# A helical minibinder against a Dothideomycetidae SRPBCC protein

A lone arginine stands at the edge of an otherwise largely hydrophobic site on the target, an SRPBCC family protein from Dothideomycetidae. The binder is an 82-residue helical miniprotein. Every structure and effect described here is a prediction, and none comes from a binding measurement.

Target sequence: MVHIHTQTEIAASPEKVREIFLDFAKLSEWHKTVFKEIHYAPGKTSPDVGDKLKVIGEGMTFEPIVVENSAQKFAWIGSLPYIFTGVHAYHFRHSQENPGNTTFVQEENFSGLLSFLMWTSMGSRTKAGFEKINADLKARAESS

Starting binder sequence: QPLFIQFLIAVVRALEKLLEKDPGAVPFVIKSLESLAKMLSQNIGGEAREARRIIRQAIREIEEDPDNAREALRRLRRSLAQ

Computed backbone of the complex, before any changes:
Amino acid sequence: MVHIHTQTEIAASPEKVREIFLDFAKLSEWHKTVFKEIHYAPGKTSPDVGDKLKVIGEGMTFEPIVVENSAQKFAWIGSLPYIFTGVHAYHFRHSQENPGNTTFVQEENFSGLLSFLMWTSMGSRTKAGFEKINADLKARAESS
Amino acid sequence: QPLFIQFLIAVVRALEKLLEKDPGAVPFVIKSLESLAKMLSQNIGGEAREARRIIRQAIREIEEDPDNAREALRRLRRSLAQ
Repeated sequence: MVHIHTQTEIAASPEKVREIFLDFAKLSEWHKTVFKEIHYAPGKTSPDVGDKLKVIGEGMTFEPIVVENSAQKFAWIGSLPYIFTGVHAYHFRHSQENPGNTTFVQEENFSGLLSFLMWTSMGSRTKAGFEKINADLKARAESS
Repeated sequence: QPLFIQFLIAVVRALEKLLEKDPGAVPFVIKSLESLAKMLSQNIGGEAREARRIIRQAIREIEEDPDNAREALRRLRRSLAQ
């Protein structure tokens, strides 16, 4: 099993950070690299638990299922059969260091027969991708 | 190299290592490659279409000659890297 964790402090409320992140229609206004587009389930304008999303990345498309969507956490599960299964969580936590602000956490747990072998070659690039999302979200939330 | 090509190469390398440790894992290798091809069918880009084509070619080669599966994977990895 492989676990990835990143976090950053964002000078904006958790409610604002969450609202910005989950407004997928505006994603391309603040982030253009790791995710190209994220689409809600057909006929939907919000990502509710049980919805299958379409996530269009750089050359790859995934269809994860939303497993949690609460005031401080959004999470999905995705898999590539015979390769890996992953749970990715986005946390919009109240900052302990800076009251009123957000500690934004991304974490991923994935498993599967090939996950460890692949991770030794891909791990740093994947973590860098999480950090790019962190930085872009921070810039967007703090400028508005 | 596009990030998705790097991902595909990483999967193929892992499958090569799996067969080195367990030569009986050829059916799993075929299933993994089929899963990659299915994932790529959701893309309209020319590089994704070409990657899907050479993955399917490797599947056919492995099905016809399972004893040579590691060599077929090595050829696939080289083709993806071009």

In the starting model, binder helix 1 runs along the target's helical residues from Arg125 to Leu114, with binder Phe7 against target Met60, Leu80, Phe84 and Met118. Binder helix 2 follows the target's Pro81–Tyr82 loop and reaches the strand carrying Met60.

All substitutions are in the binder. Each mutant is made from and compared with the reference, the best design up to that point, which is initially the starting binder.

## The rim of the site

The first mutant changes leucine 15 to arginine and lysine 31 to phenylalanine. Predicted affinity falls sharply, and no reliable complex is modelled. In the reference, Leu15 rests on target Leu114 and Lys31 on target Tyr82. A charge beside Leu114 could be costly, as could a rigid ring in place of the flexible lysine, but the two effects cannot be separated.

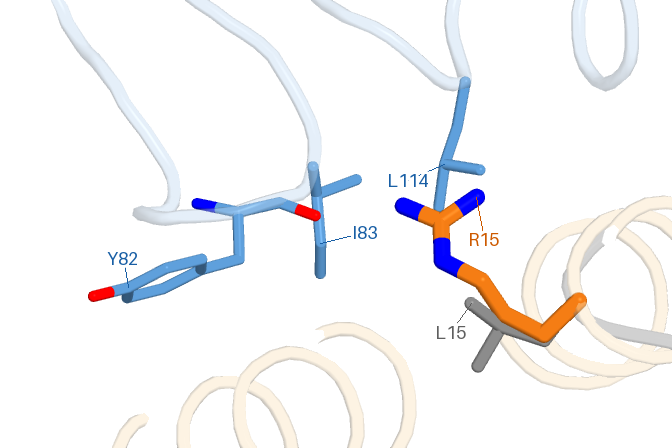
Leucine 15 to arginine, overlaid on the reference pose near target Tyr82, Ile83 and Leu114, with the old side chain gray, the new one orange and target residues blue. These views use one predicted model apiece and draw its polar contacts as dashes; the text counts only contacts that most of the models share.

With glutamine 6 to phenylalanine and leucine 18 to tyrosine, the binder underperforms in silico. Phe6 still lies against target Arg125 but cannot make the hydrogen bond that glutamine did, while Tyr18 keeps the leucine's contact with target Leu113. Binder Asn43 also loses its hydrogen bond to the target's Gly59 backbone. The added packing may not repay these polar losses.

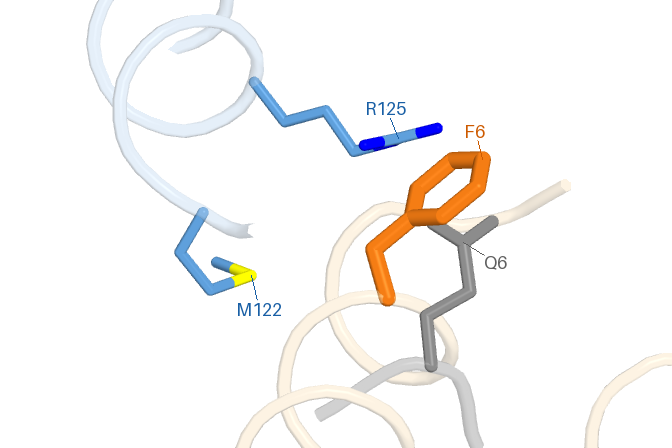
Glutamine 6 to phenylalanine, with target Met122 and Arg125.

Serine 32 to alanine, paired with isoleucine 54 to glutamine, leaves predicted affinity essentially unchanged. Ala32 gives up the serine's hydrogen bond to the target's Tyr82 backbone and only grazes Tyr82 and Ile83. Position 54, on helix 3, stays out of the interface. The hydrogen bond appears dispensable here, and the starting binder remains the reference.

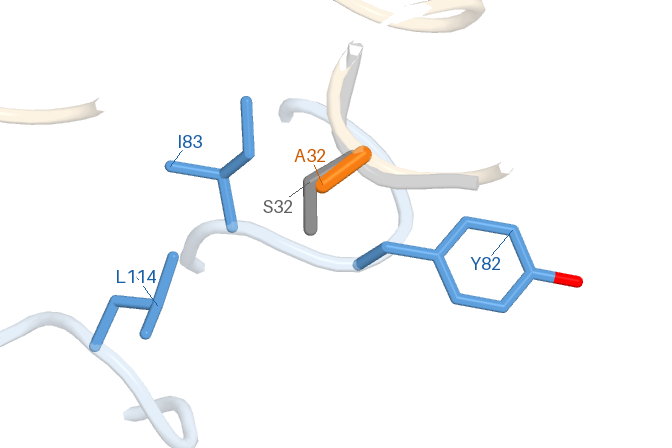
Serine 32 to alanine, beside target Tyr82, Ile83 and Leu114.

## Arg125 and the methionine patch

The next mutant combines glutamine 1 to arginine, leucine 3 to phenylalanine, glutamine 6 to aspartate and methionine 39 to phenylalanine. Predicted affinity rises, and this becomes the reference. Asp6 replaces a neutral hydrogen bond to target Arg125 with a salt bridge and also touches Met122. Arg1 hydrogen-bonds to the same arginine through the backbone. Where Leu3 made only glancing contact, Phe3 settles against target Met60, Met122 and Arg125.

On helix 2, Phe39 keeps the methionine's contacts with target Met60 and Leu80 and extends to Thr61 and Phe62. Aromatic rings generally fit well against flexible methionine side chains, and an acid complements arginine. Both may help, although no single substitution can be credited.

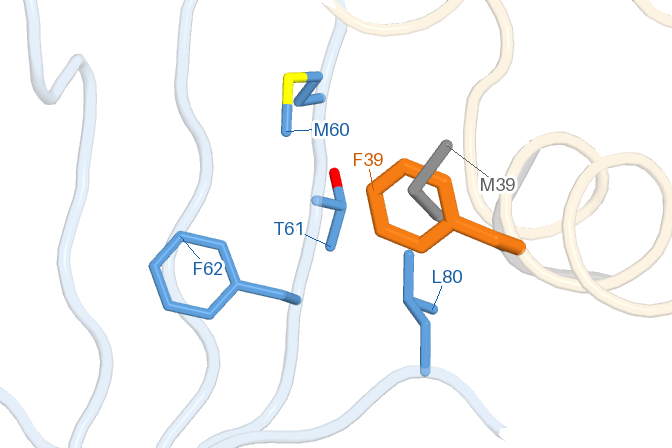
Methionine 39 to phenylalanine, among target Met60, Thr61, Phe62 and Leu80.

Changing phenylalanine 7 to leucine, glutamine 42 to leucine, asparagine 43 to serine and glutamate 47 to valine decreases predicted affinity. Leu7 holds on to target Met118 and meets Trp119, but no longer reaches Leu80 or Phe84. Leu42 gains packing on target Thr61 and Glu63, Ser43 retains a bond to the Thr61 backbone while losing the asparagine's other hydrogen bonds, and position 47 stays clear of the target. Poorer filling at position 7 is a plausible cause.

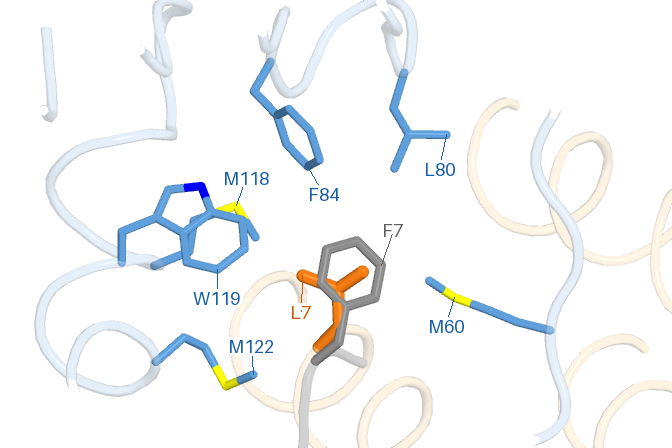
Phenylalanine 7 to leucine, with target Met60, Leu80, Phe84, Met118, Trp119 and Met122.

A mutant carrying aspartate 6 to threonine and alanine 14 to tryptophan underperforms badly in silico. Thr6 touches target Ser121, and the salt bridge to Arg125 is gone. Trp14 stays on target Leu114 but exchanges Leu117 for Phe116. Binder Ala10 also leaves target Met122, and Val11 leaves Ile83, which suggests that the large indole displaces helix 1 from a surface that alanine lets it approach closely.

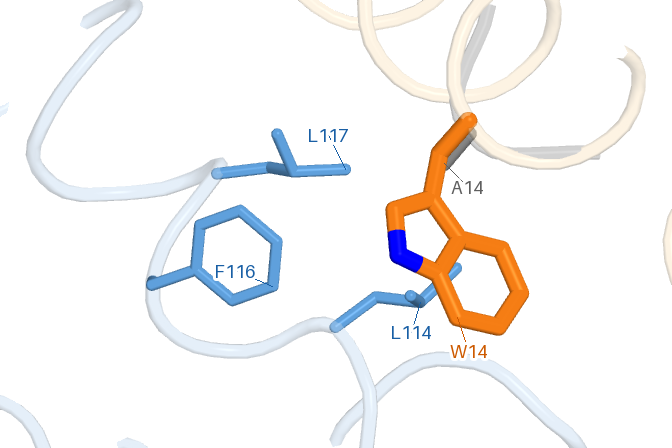
Alanine 14 to tryptophan near target Leu114, Phe116 and Leu117, with the old binder overlaid on the new pose.

Phenylalanine 3 to leucine, phenylalanine 7 to glycine, valine 11 to methionine and leucine 15 to methionine together bring a steep fall in predicted affinity. The mutant has no dependable binding pose. All four positions belong to the hydrophobic face of helix 1, with Val11 normally on target Ile83 and Met118. Glycine removes the central ring and tends to destabilize helices, and the longer Met11 evidently does not rescue the combination.

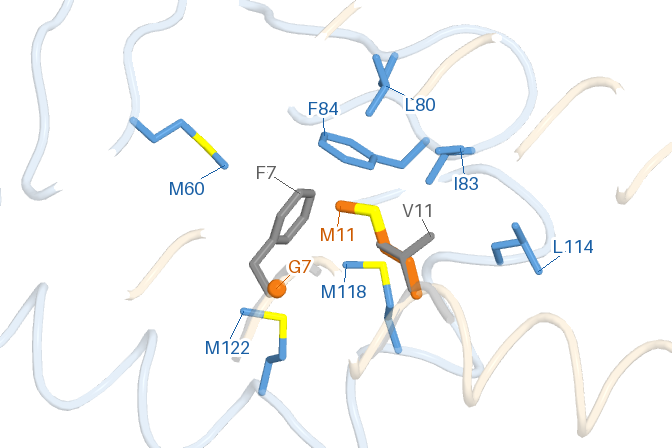
Valine 11 to methionine and phenylalanine 7 to glycine, with target Met60, Leu80, Ile83, Phe84, Leu114, Met118 and Met122.

Another mutant takes phenylalanine 3 to tyrosine, alanine 14 to valine, lysine 31 to phenylalanine and alanine 48 to glycine. Predicted affinity decreases greatly, and the binder cannot be placed with confidence. Tyr3 would bring a hydroxyl toward target Met60 and Met122, and branched Val14 might crowd target Leu114 and Leu117. Ala48 has no stable target contact to lose. Phe31 is shared with the first mutant, which makes it a suspect without proving it responsible.

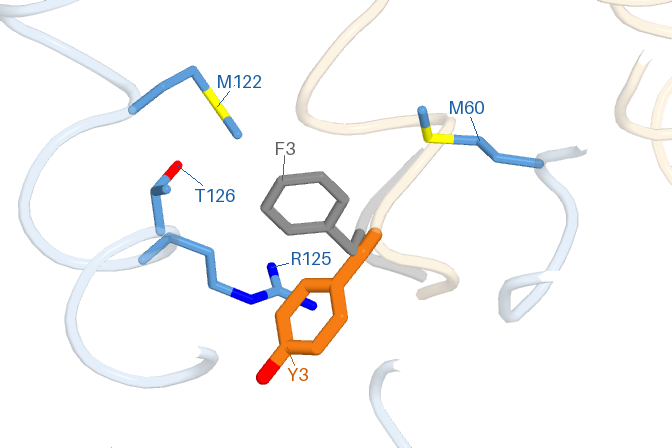
Phenylalanine 3 to tyrosine, overlaid on the reference pose beside target Met60, Met122, Arg125 and Thr126.

When phenylalanine 7 to isoleucine accompanies serine 35 to methionine, the binder strongly underperforms in silico. Ile7 contacts target Trp119 and Met122 instead of Leu80, Phe84 and Met118. Met35 lies on target Pro81 and Tyr82 but cannot keep the serine's hydrogen bond to the Pro81 backbone. Binder Ser32 loses its bond to the loop too, and binder Arg1 comes close to the like charge of target Arg125. Both helices seem less well seated.

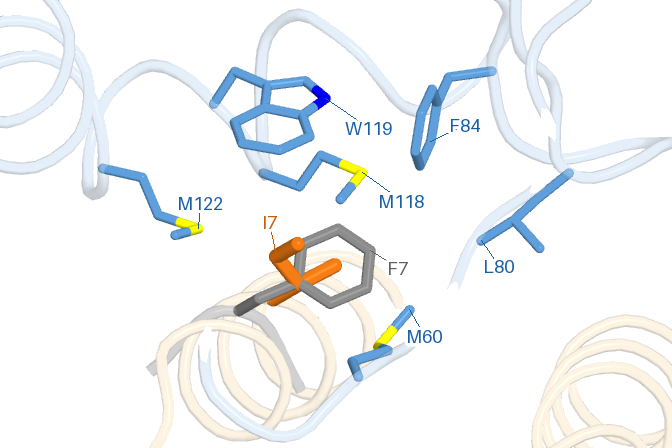
Phenylalanine 7 to isoleucine, with target Met60, Leu80, Phe84, Met118, Trp119 and Met122.

## The periphery and the Leu80–Phe84 surface

Alanine 25 to arginine and glutamine 42 to alanine increase predicted affinity, and both carry forward in the new reference. Arg25 only brushes target Leu113, and Ala42 drops the glutamine's faint contact with target Thr61 and Phe62. Binder Phe39 gains a backbone-to-backbone hydrogen bond with target Thr61, but it and Phe3 lose their packing on Met60. These mixed changes do not clearly explain the gain.

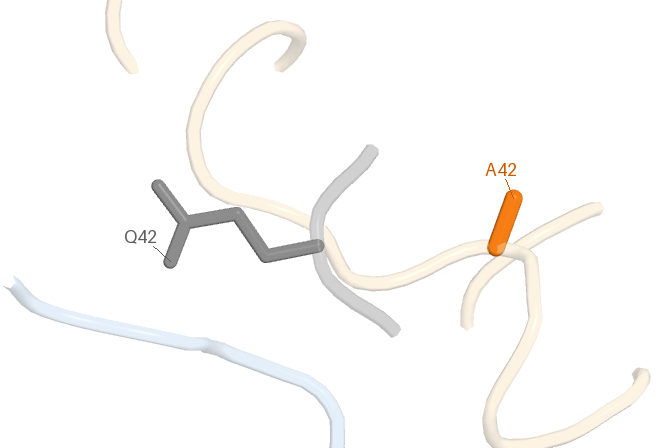
Glutamine 42 to alanine, with the old binder overlaid on the new pose and no target residue near enough to be drawn.

Phenylalanine 7 to isoleucine returns, now with leucine 15 to tyrosine. Predicted affinity falls a long way, and no convincing complex emerges. Isoleucine probably cannot span target Met60, Leu80, Phe84 and Met118 as the ring does, and tyrosine may fit poorly where leucine meets target Leu114.

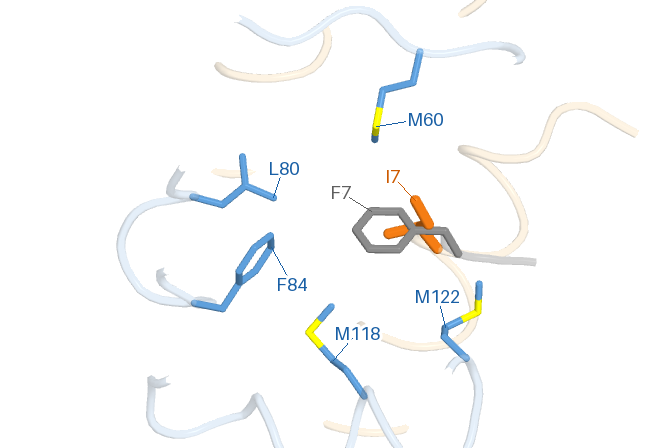
Phenylalanine 7 to isoleucine, amid target Met60, Leu80, Phe84, Met118 and Met122.

Combining arginine 1 to tyrosine, phenylalanine 7 to arginine, lysine 31 to tyrosine and leucine 40 to arginine causes a large decrease in predicted affinity. The pose is too uncertain for contacts to be read. In this reference, binder Arg1 and Leu40 make only marginal contact. The likelier liabilities are a charge at position 7, facing nonpolar target residues, and another ring at position 31 beside target Tyr82.

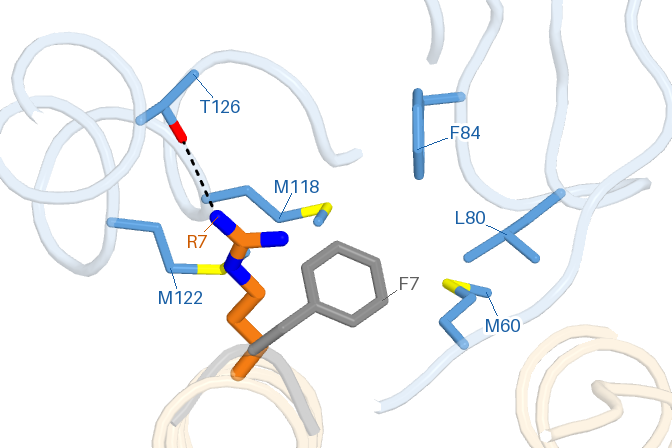
Phenylalanine 7 to arginine, with target Met60, Leu80, Phe84, Met118, Met122 and Thr126.

The mutant with aspartate 6 to tyrosine, phenylalanine 7 to glutamine, arginine 25 to lysine and leucine 36 to phenylalanine underperforms by a wide margin in silico. Tyr6 trades the salt bridge for a slight touch on target Arg125. Polar Gln7 contacts target Met60 and Met122 but leaves Leu80, Phe84 and Met118. Phe36 stays on target Ile83, and Lys25 has no lasting contact, so the losses at positions 6 and 7 are the most apparent explanation.

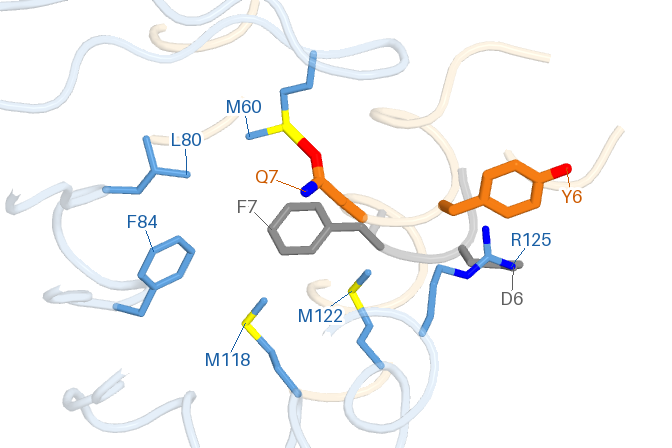
Phenylalanine 7 to glutamine and aspartate 6 to tyrosine, with target Met60, Leu80, Phe84, Met118, Met122 and Arg125.

## The Tyr82 loop and neighbouring surfaces

For serine 32 to tryptophan with leucine 36 to phenylalanine, predicted affinity falls steeply. The model yields no trustworthy pose. Ser32 sits close enough to bond to the target's Tyr82 backbone, and Leu36, one turn along, rests on target Ile83. Since alanine is tolerated at position 32, crowding is a likelier cause than the missing hydroxyl.

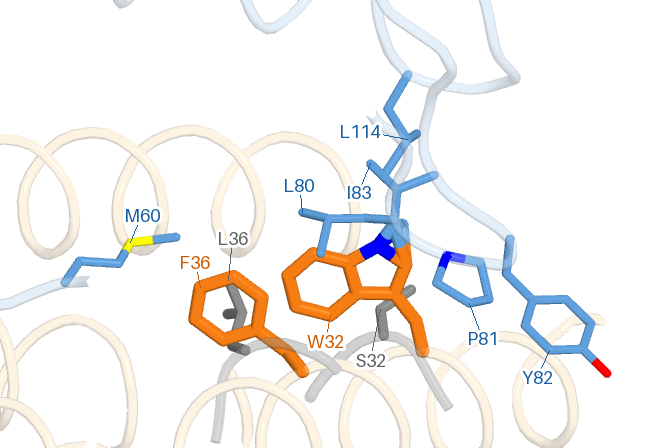
Serine 32 to tryptophan and leucine 36 to phenylalanine, near target Met60, Leu80, Pro81, Tyr82, Ile83 and Leu114.

Two conservative substitutions, leucine 18 to valine and lysine 31 to arginine, decrease predicted affinity. The shorter Val18 loses target Leu113 and only skims Leu114 and Leu117. Arg31 still lies on target Tyr82, but neighbouring binder Ser32 loses both its hydrogen bond and its packing there. This end of the interface appears to loosen.

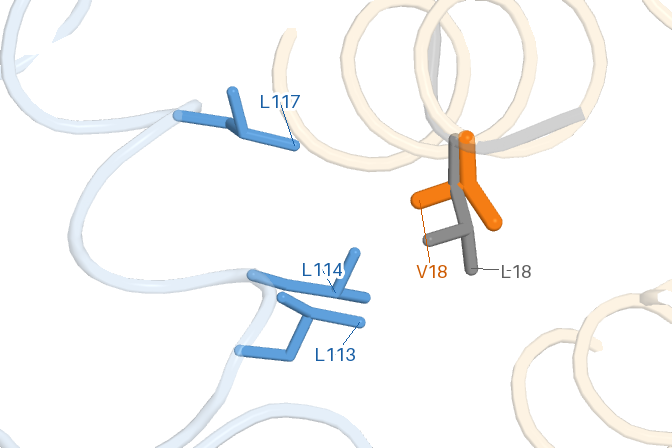
Leucine 18 to valine, beside target Leu113, Leu114 and Leu117.

A mutant bearing phenylalanine 4 to leucine, phenylalanine 28 to tyrosine, asparagine 43 to serine and aspartate 67 to glycine outperforms the reference in silico and replaces it. Tyr28 keeps its ring on target Tyr82 and Leu113, gives up Leu114, and adds a hydrogen bond to the Tyr82 backbone. Ser43 bonds to the target's Thr61 backbone, where Asn43 had no stable contact in the preceding reference. Leu4 touches target Met60 but no longer Glu58 or Gly59, binder Phe3 regains Met60, and position 67 remains outside the interface.

The new hydrogen bonds plausibly suit the exposed backbone bordering the hydrophobic patch. However, Ser43 also occurs in an earlier mutant that underperforms in silico, so the gain can only be assigned to the set.

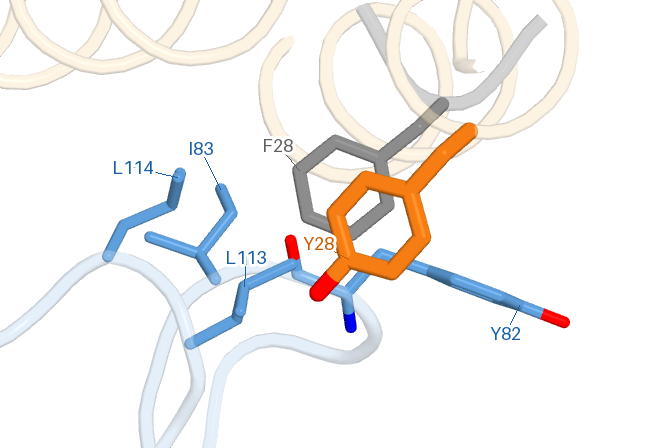
Phenylalanine 28 to tyrosine, with target Tyr82, Ile83, Leu113 and Leu114.

With aspartate 6 to tyrosine, phenylalanine 7 to methionine, leucine 15 to isoleucine and serine 35 to lysine, predicted affinity decreases sharply. Tyr6 lies on target Met122 and Arg125 without a salt bridge. Met7 touches target Met60 rather than Leu80, Phe84 and Met118, while Ile15 preserves the contact with Leu114. Lys35 leans on target Pro81 and Tyr82, but the hydrogen bonds to this loop from binder positions 32 and 35 disappear. General hydrophobic contact seems a poor replacement for these specific interactions.

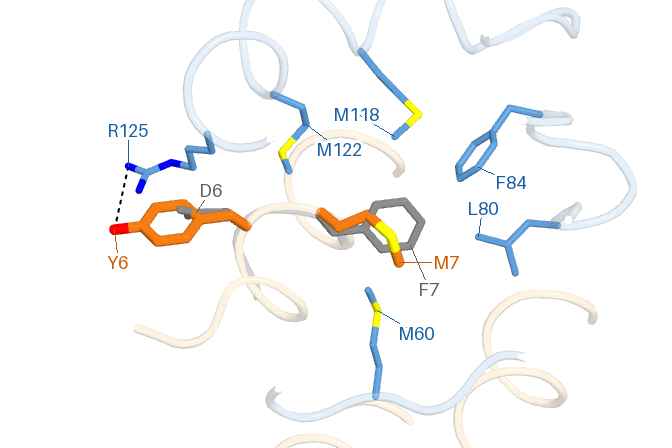
Phenylalanine 7 to methionine and aspartate 6 to tyrosine, with target Met60, Leu80, Phe84, Met118, Met122 and Arg125.

## The assembled interface

The best design overall is the reference that introduces Tyr28. It far outperforms the starting binder in silico, and its interface is modelled with confidence. It differs from the start at Arg1, Phe3, Leu4, Asp6, Arg25, Tyr28, Phe39, Ala42, Ser43 and Gly67.

Final binder sequence: RPFLIDFLIAVVRALEKLLEKDPGRVPYVIKSLESLAKFLSASIGGEAREARRIIRQAIREIEEDPGNAREALRRLRRSLAQ

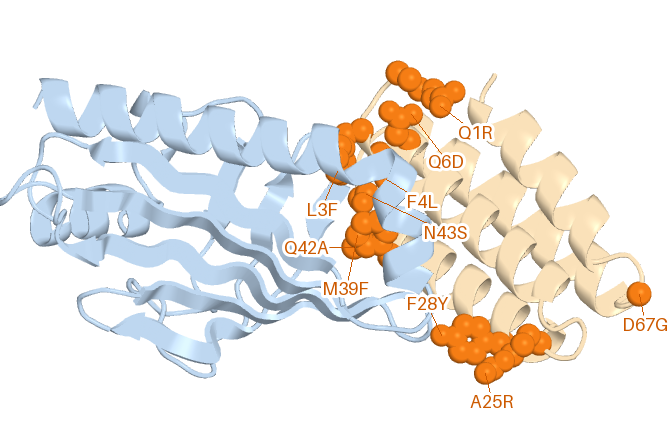
The whole final complex, with the target pale blue, the binder pale orange and side chains that differ from the start as orange spheres.

## What the target wants from a binder

The predictions favor a phenylalanine at binder position 7, against target Leu80, Phe84 and Met118. Every mutant that replaces it underperforms in silico, whether the replacement is aliphatic, polar, charged or glycine, although each carries other substitutions too. Around it, the favored design has Phe3 and Phe39 on the target's methionine patch, Val11 and Leu36 on target Ile83, and Leu15 and Leu18 on target Leu114 and Leu113.

At the rim, the models favor an aspartate at binder position 6 to pair with target Arg125. They also favor hydroxyl-bearing residues facing exposed target backbone: Tyr28 toward Tyr82, Ser35 toward Pro81 and Ser43 toward Thr61.

Binder positions 14 and 32 appear to need small side chains, with either serine or alanine acceptable at 32. The predictions argue against bulk at those close approaches, long side chains at 35, aromatics at 6 or 31, and charge on the hydrophobic face of helix 1. Because the substitutions occur in combination, these remain inferred preferences.